# Minibinder variants against an Actinomycetes TetR family transcriptional regulator

Target sequence: MQPSHEEPRSASTTPIATAAENSGEADKGEAGQRRHDEYDDRVIRAARDVFAEQGFAAPMSEVAKRAGVGVASVYRRYPSKHELVEQVRIAGFRLLLAEAEQARAEESDPWEALVRFMRRCLREGSGIGTVLPPMDPQHVYSDEFRGLQRRVPKAIEELVSAAQRAGELREDVDWPDILLLLKHLNPRLPATEQRRAELRSRYLGLVLEGLRPGGPELPGPPPDRAEWQALCDNRAIR

Starting binder sequence: SEPKVRELIRIAERVAQGKAPQEELIQFLRENSDLPDDEVRDVAEAMVQFYRAGIEEGDPNADSNARRLAEHLIR

Folding the sequences together gives this model.
């Protein structure tokens, strides 16, 4: 019996590293800072992939295996799953912000800016669609995370509003609709990455048609900020 | 607490040396940390791996690494 449609991602399937443990206490230069950043990026991408594939129940040891590092090294850097999840959220929010700002800067047509934003956010490794655990109420989140929680909605709202003012996006959607659509356009299928990428593009095409003006009235209002916050926290609405 | 941090470290070292069962470390973590049940075994493995690396590879930082993790975990 053979898994017929699974192919490991060569970029995300780095050979298991046998490199010496890299301690942050011993390294104070800019070169050491870059090595820490590269290590963190590798573990965060692995965590994102593992949580997307297996959900929050996935153990930290699976993240370590995927990243090609020892589990002890992961726990030294991220003493709890909640701390690692915060970094996955930060990475996803940074991507959303960067792509929204870049799309606006590089596309003069507001519709094409929105399309570019959505298409780039659906690329492999984006983290959109990762199911994350509820936020620990005792966990102290960084100023960076809180800042991103304010800036990301604003940047996407600017893309949405500009396309609506141009008459190119339907008036009855809001920025949370865009993010929720992106979360649902990256399904976890037992298929090759090439086939998943094709399907993401296929369904984005259908979604973009539905986002044009002139369709039937949508049922109910778009999600509000409280609903979005609860979805980000994976918590029930109060 | 510092006494509980030292005891956690002692148990992990003994497990790494084959002188105690891993379940002793798991039990201590359940009783003395706020770890979710689904993380306890992974953390126990991580602590043991710090000492195993020190024993097998002569890592001079094995105690320091284990202590840093224990201090973060123990109430």
């Amino acid at each position: 019996m053979q898994p017929s449609h699974e192919e490991p991602r060569s970029a995300s399937t780095t050979p298991i590293a046998t490199a010496a443990e890299n301690s942050g206490e011993a390294d104070k230069g800019e070169a050491g800072q870059r090595r820490h950043d590269e290590y963190d990026d590798r573990v965060i991408r692995a965590a994102r992939d593992v949580f997307a594939e297996q959900g929050f129940a996935a153990p930290m040891s699976e993240v370590a295996k995927r990243a090609g590092v020892g589990v002890a090294s992961v726990y030294r850097r991220y003493p709890s799953k909640h701390e690692l999840v915060e970094q996955v959220r930060i990475a996803g929010f940074r991507l959303l912000l960067a792509e929204a700002e870049q799309a606006r800067a590089e596309e003069s047509d507001p519709w094409e800016a929105l399309v570019r934003f959505m298409r780039r956010c659906l690329r492999e490794g984006s983290g959109i669609g990762t199911v994350l655990p509820p936020m620990d109420p005792q966990h102290v989140y960084s100023d960076e995370f809180r800042g991103l929680q304010r800036r990301v909605p604003k940047a996407i709202e600017e893309l949405v509003s500009a396309a609506q003012r141009a008459g190119e996006l339907r008036e009855d959607v809001d920025w949370p609709d865009i993010l929720l659509l992106l979360k649902h356009l990256n399904p976890r299928l037992p298929a090759t990455e090439q086939r998943r990428a094709e399907l993401r593009s296929r369904y984005l095409g259908l979604v973009l048609e539905g986002l044009r003006p002139g369709g039937p009235e949508l049922p109910g209002p778009p999600p509000d900020r409280a609903e979005w916050q609860a979805l980000c926290d994976n918590r029930a609405i109060r | 607490s510092e006494p509980k941090v030292r005891e956690l470290i002692r148990i992990a070292e003994r497990v790494a040396q084959g002188k105690a069962p891993q379940e002793e470390l798991i039990q201590f973590l359940r009783e003395n940390s706020d770890l979710p049940d689904d993380e306890v075994r992974d953390v126990a493995e991580a602590m043991v791996q710090f000492y195993r690396a020190g024993i097998e590879e002569g890592d001079p930082n094995a105690d320091s690494n284990a202590r840093r993790l224990a201090e973060h975990l123990i109430r």

All structures and binding effects described here are computed, not measured.

## Binder helix 3

The first variant combines Glu45→Trp, Ala46→Val and Phe50→Tyr, which together seem to hurt predicted binding. All three enlarge side chains on helix 3. Neither this variant nor the starting design has a reliable placement on the target, so contacts cannot explain the loss. The starting design remains the parent, the best design so far, from which each variant is made.

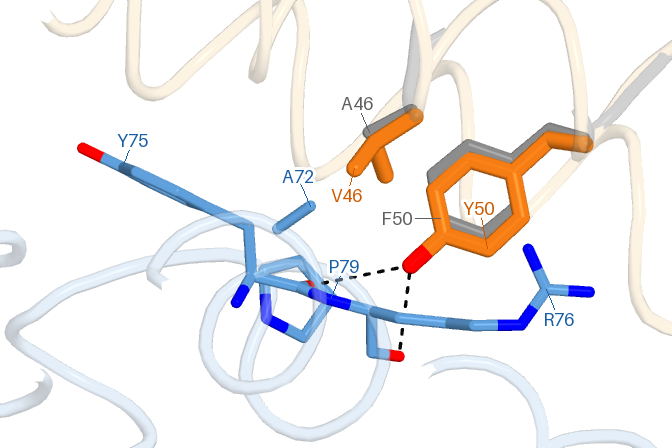
Phe50→Tyr and Ala46→Val near target Ala72, Tyr75, Arg76 and Pro79, with the parent overlaid on the variant's pose (old side chains gray, new ones orange, target residues blue). In every panel, a dashed line is a polar contact in that particular model; the text follows the consensus of the predictions, so the two can differ.

Combining Asp38→Asn, Glu45→Gln and Phe50→Asp yields a binder predicted to grip the target less firmly than the parent. Two acids become neutral amides and an aromatic ring becomes an acid. The pose is still uncertain, and no single mutation can be blamed.

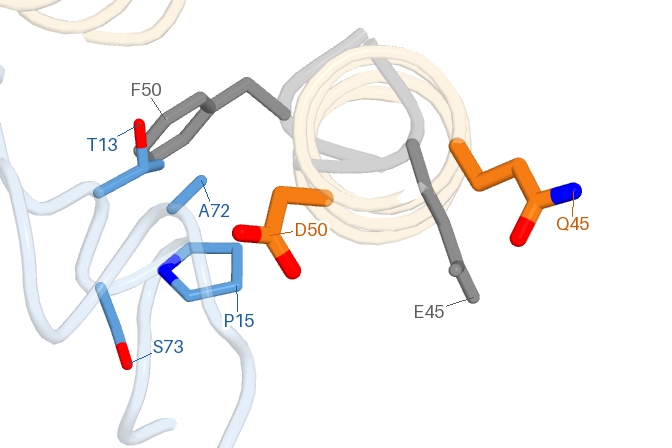
Phe50→Asp and Glu45→Gln in the variant's pose, with target Thr13, Pro15, Ala72 and Ser73.

Gln49→Tyr versus the parent: the predicted advantage goes to the parent. A flexible amide gives way to a bulky ring, but there is no trustworthy pose from which to read a cause.

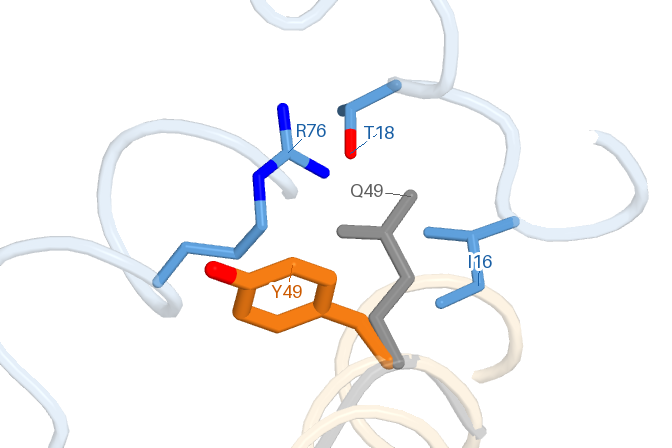
Gln49→Tyr in the variant's pose, with target Ile16, Thr18 and Arg76.

For modelled binding, Phe50→Ile is detrimental. The side chain stays hydrophobic but becomes smaller and branched. The ring may matter in this parent, although the binder's placement is again unresolved.

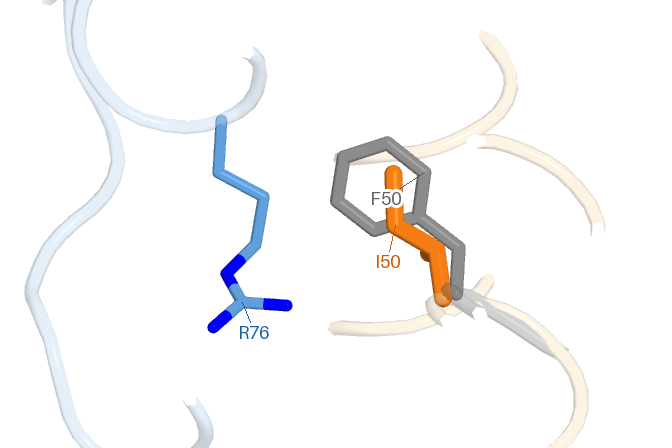
Phe50→Ile in the variant's pose, with target Arg76.

## Binder helix 1

With Leu8→Ala, the binder may well bind more avidly, according to the prediction. It now adopts a defined pose, yet binder Ala8 makes no lasting contact with the target. The effect is presumably indirect, perhaps through the way a smaller side chain lets the binder's helices settle together. The mutation is carried forward.

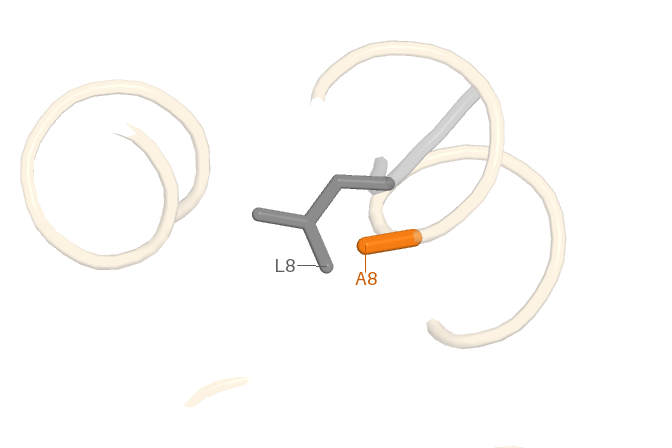
Leu8→Ala, with no target residue near enough to be shown.

## Binder helix 4

Arg68→Thr seems not to matter for predicted binding. Binder Arg68 hydrogen-bonds to the backbone of target Arg76 and rests against target Pro79, whereas the shorter threonine keeps only the proline contact. The pose shifts, and binder Asn65 also leaves target Arg76. These lost contacts appear dispensable here, but with no gain the parent keeps Arg68.

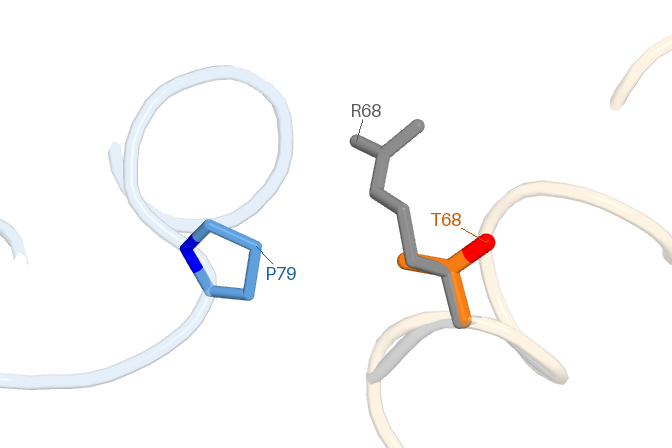
Arg68→Thr in the variant's pose, with target Pro79.

Leu73→Asn yields a binder expected to grip the target far more firmly than the parent. The leucine has no persistent target contact, while asparagine hydrogen-bonds to the backbone of target Pro79. An amide can donate to a backbone carbonyl as a hydrocarbon cannot, which plausibly accounts for much of the gain. Binder Asp38 also comes to rest on target Pro59. This variant becomes the parent.

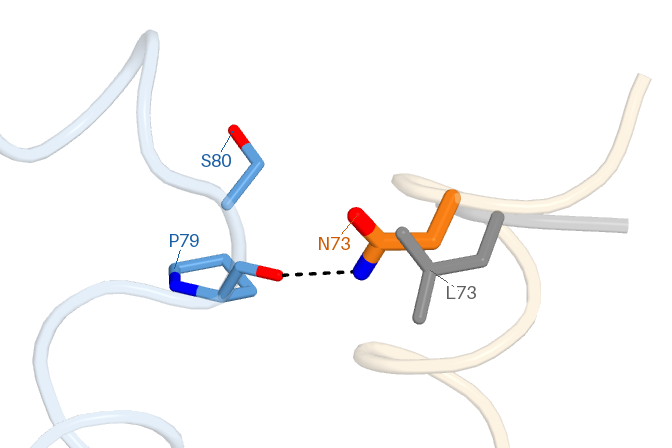
Leu73→Asn beside target Pro79 and Ser80.

Asn73→Tyr versus the parent: computed binding favors the parent. Tyrosine preserves the hydrogen bond to the target Pro79 backbone and adds packing against target Tyr75, while binder His72 gains contact with target Ser80. The pose moves, however, suggesting that the bond is best supplied by a compact side chain that fits without displacing the binder. Asn73 stays.

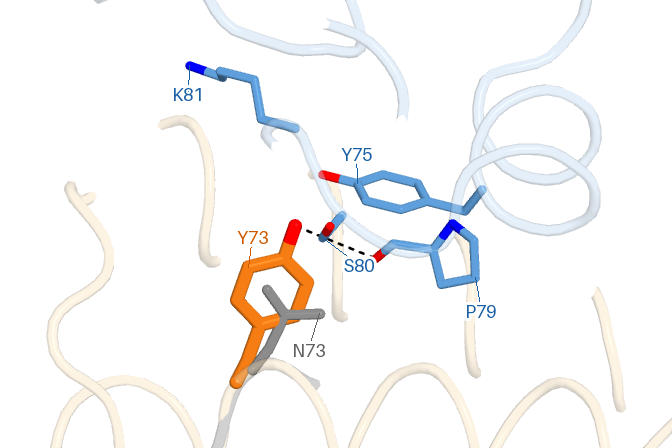
Asn73→Tyr in the variant's pose, with target Tyr75, Pro79, Ser80 and Lys81.

For predicted binding, His72→Trp is detrimental. The histidine lies against target Pro79, and the larger indole reaches target Glu83 as well. On helix 3, binder Glu45 gains contact with target Val71, but binder Phe50 loses target Tyr75. That lost aromatic packing may outweigh the additions.

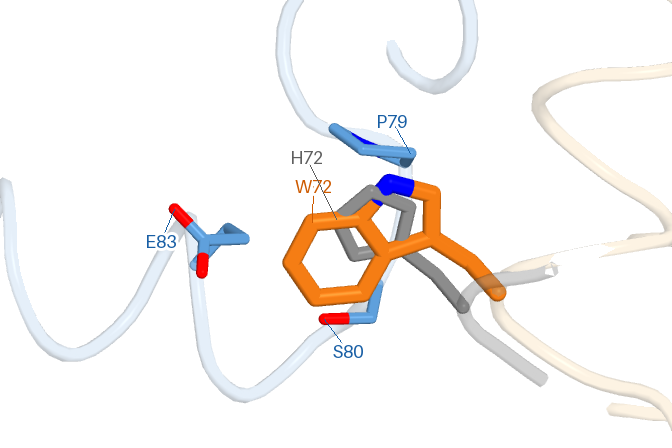
His72→Trp beside target Pro79, Ser80 and Glu83.

## Across binder helices 3 and 4

With Asp38→Tyr, Asp42→Met and Asn73→Ser, the modelled binder may well bind far less avidly. In the parent, binder Asp42 hydrogen-bonds to both the backbone and side chain of target Ser61, and nestles against that serine and target Val71 and Tyr75. Binder Asp38 touches target Pro59, and binder Asn73 bonds to the target Pro79 backbone.

The variant has no dependable pose. Methionine cannot reproduce a carboxylate's hydrogen bonding, and serine may be too short to stand in for asparagine, but the three effects cannot be separated.

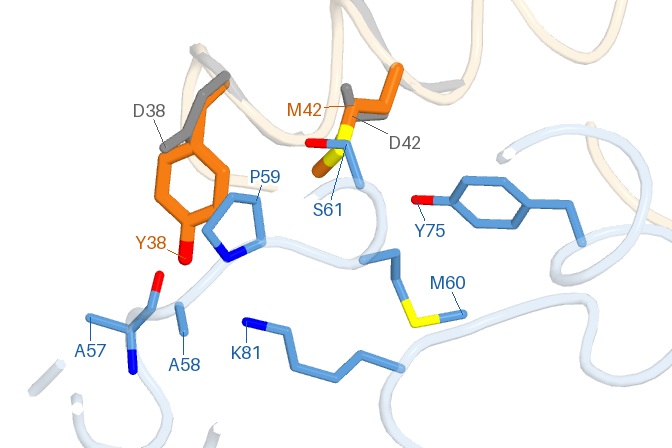
Asp42→Met and Asp38→Tyr overlaid on the parent's pose, with target residues including Pro59, Ser61 and Tyr75.

Together, Asp34→Lys, Glu39→Val and Asn65→His seem to hurt predicted binding severely. In the parent, binder Glu39 forms a salt bridge with target Lys81 and touches target Pro59. Binder Asn65 leans on target Arg76, while Asp34, in a binder loop, has no stable target contact. The variant cannot be placed reliably. Losing the salt bridge is a plausible cause, though the other two mutations may contribute.

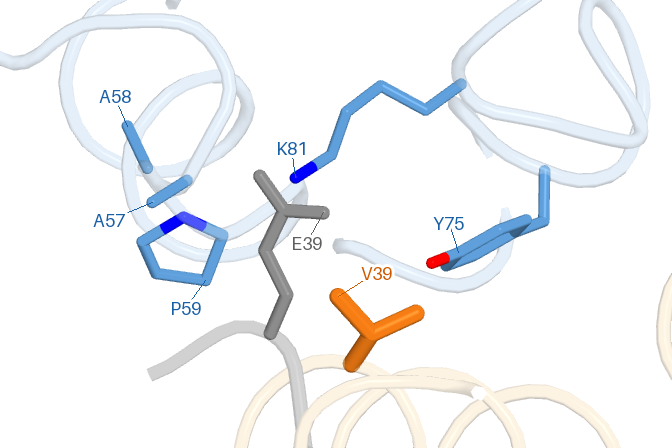
Glu39→Val with target residues including Pro59, Tyr75 and Lys81.

Combining Glu13→Arg, Asn65→Ala and Leu69→Val yields a binder predicted to grip more firmly than the parent. Binder position 13, on helix 1, has no consistent target contact before or after. On helix 4, Ala65 only grazes target Arg76, where asparagine packs against it, and Val69 keeps leucine's contacts with target Tyr75 and Pro79.

The pose shifts, and binder Gln49 loses target Ala72. Smaller side chains may let helix 4 seat better, but the contacts offer no clear explanation. All three mutations are carried forward as a set.

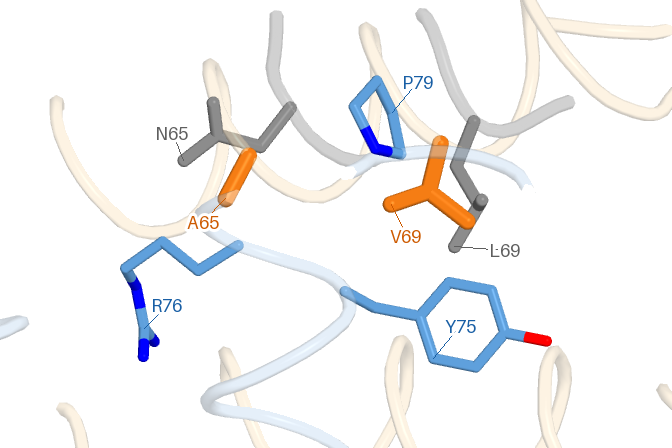
Leu69→Val and Asn65→Ala beside target Tyr75, Arg76 and Pro79.

Pro60→Phe versus the parent: a tie in predicted binding. The proline on binder helix 4 does not steadily engage the target, whereas phenylalanine lies against target Arg76. Aromatic rings often pair well with arginine, but this contact brings no evident net benefit, and the parent keeps Pro60.

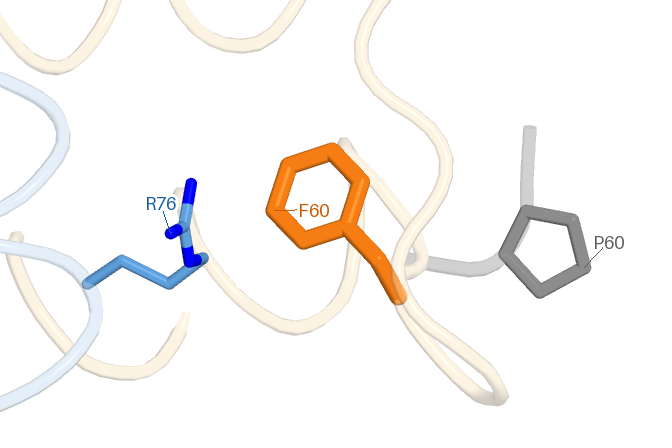
Pro60→Phe in the variant's pose, with target Arg76.

## The contact face of binder helix 3

For computed binding, Ala46→Phe is strongly detrimental. The alanine's methyl group sits against target Ala72 and Tyr75. Phenylalanine touches both and adds target Arg76, but binder Asp42 loses its packing and backbone hydrogen bond with target Ser61, and binder Phe50 loses target Ala72. The ring probably acts as a wedge where the helix needs to lie close.

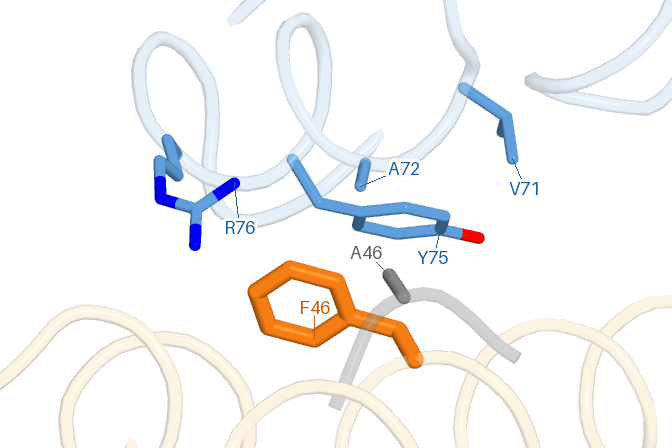
Ala46→Phe beside target Val71, Ala72, Tyr75 and Arg76.

With Glu39→Gln, Ala46→Ile and Ala62→Leu, the binder is expected to bind far less avidly. Neutral Gln39 loses the salt bridge to target Lys81, only brushing that residue and target Ala57. Binder Ile46 adds target Val71 to alanine's contacts, and Leu62 on binder helix 4 newly reaches target Arg76.

The pose shifts, binder Asp38 leaves target Pro59, and binder Asp42 no longer hydrogen-bonds to target Ser61. Extra hydrophobic packing apparently fails to replace the polar contacts, although no mutation's share is isolated.

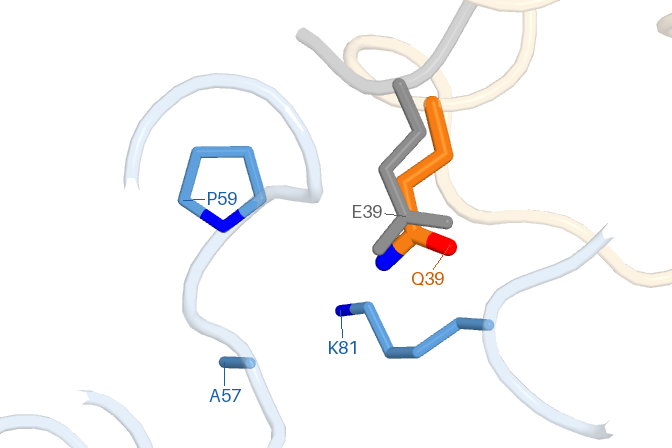
Glu39→Gln beside target Ala57, Pro59 and Lys81.

Asp38→Leu seems to make little difference to predicted binding. Either side chain rests on target Pro59, and binder Gln49 regains contact with target Ala72. This position appears to supply packing that does not depend on charge. The parent keeps Asp38.

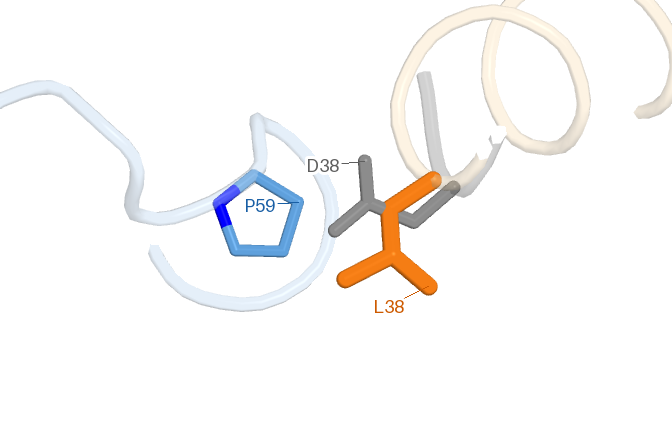
Asp38→Leu beside target Pro59.

Phe50→Ile, now made in the current parent, yields a binder predicted to grip about as firmly. Phenylalanine spans target Ala72, Tyr75 and Arg76, while isoleucine reaches only the arginine. Binder Asp42 also loses target Val71, and binder Ala46 loses target Ala72. The thinner packing does not explain the tie. Since the same mutation is unfavorable in the starting design, its effect seems to depend on the surrounding sequence. Phe50 stays.

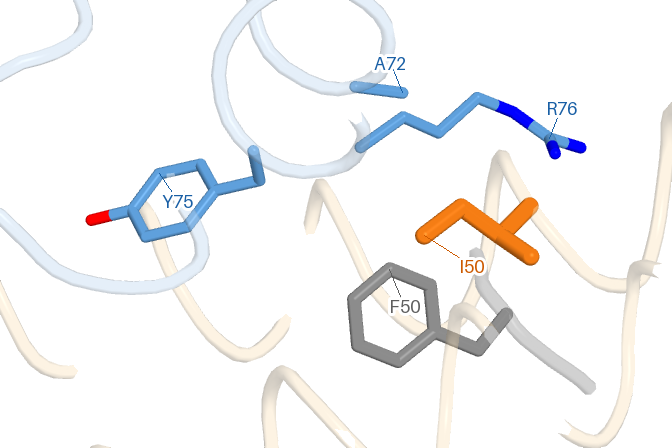
Phe50→Ile beside target Ala72, Tyr75 and Arg76.

## The whole interface

The best design carries Leu8→Ala, Glu13→Arg, Asn65→Ala, Leu69→Val and Leu73→Asn. It has a confidently modelled interface and is predicted to bind far better than the starting design.

Final binder sequence: SEPKVREAIRIARRVAQGKAPQEELIQFLRENSDLPDDEVRDVAEAMVQFYRAGIEEGDPNADSAARRVAEHNIR

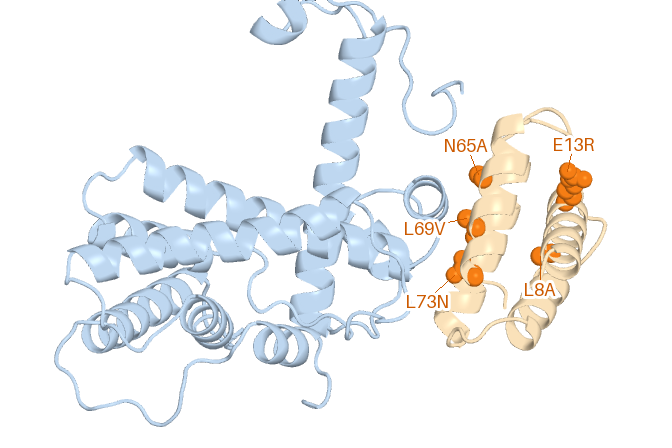
The final complex, with the target pale blue, the binder pale orange and side chains that differ from the start as orange spheres.

On binder helix 3, the predictions favor acids at positions 39 and 42, pairing with target Lys81 and hydrogen-bonding to target Ser61 respectively, although both are tested only in combined mutations. They also favor a small residue at binder position 46, against target Ala72 and Tyr75. Binder Val43 and Phe50 add hydrophobic packing around that tyrosine. In the best design, position 50 tolerates isoleucine and position 38 tolerates leucine.

On binder helix 4, the clearest preference is a compact hydrogen-bond donor, Asn73, for the backbone of target Pro79. Binder Arg68, Val69 and His72 pack around the same proline. Away from the interface, alanine is favored over leucine at binder position 8.

The predictions argue against large aromatics at binder positions 46, 72 and 73, and against combinations that remove the acids at 39 or 42. They favor a close fit that preserves these polar contacts over extra bulk that merely touches more of the target.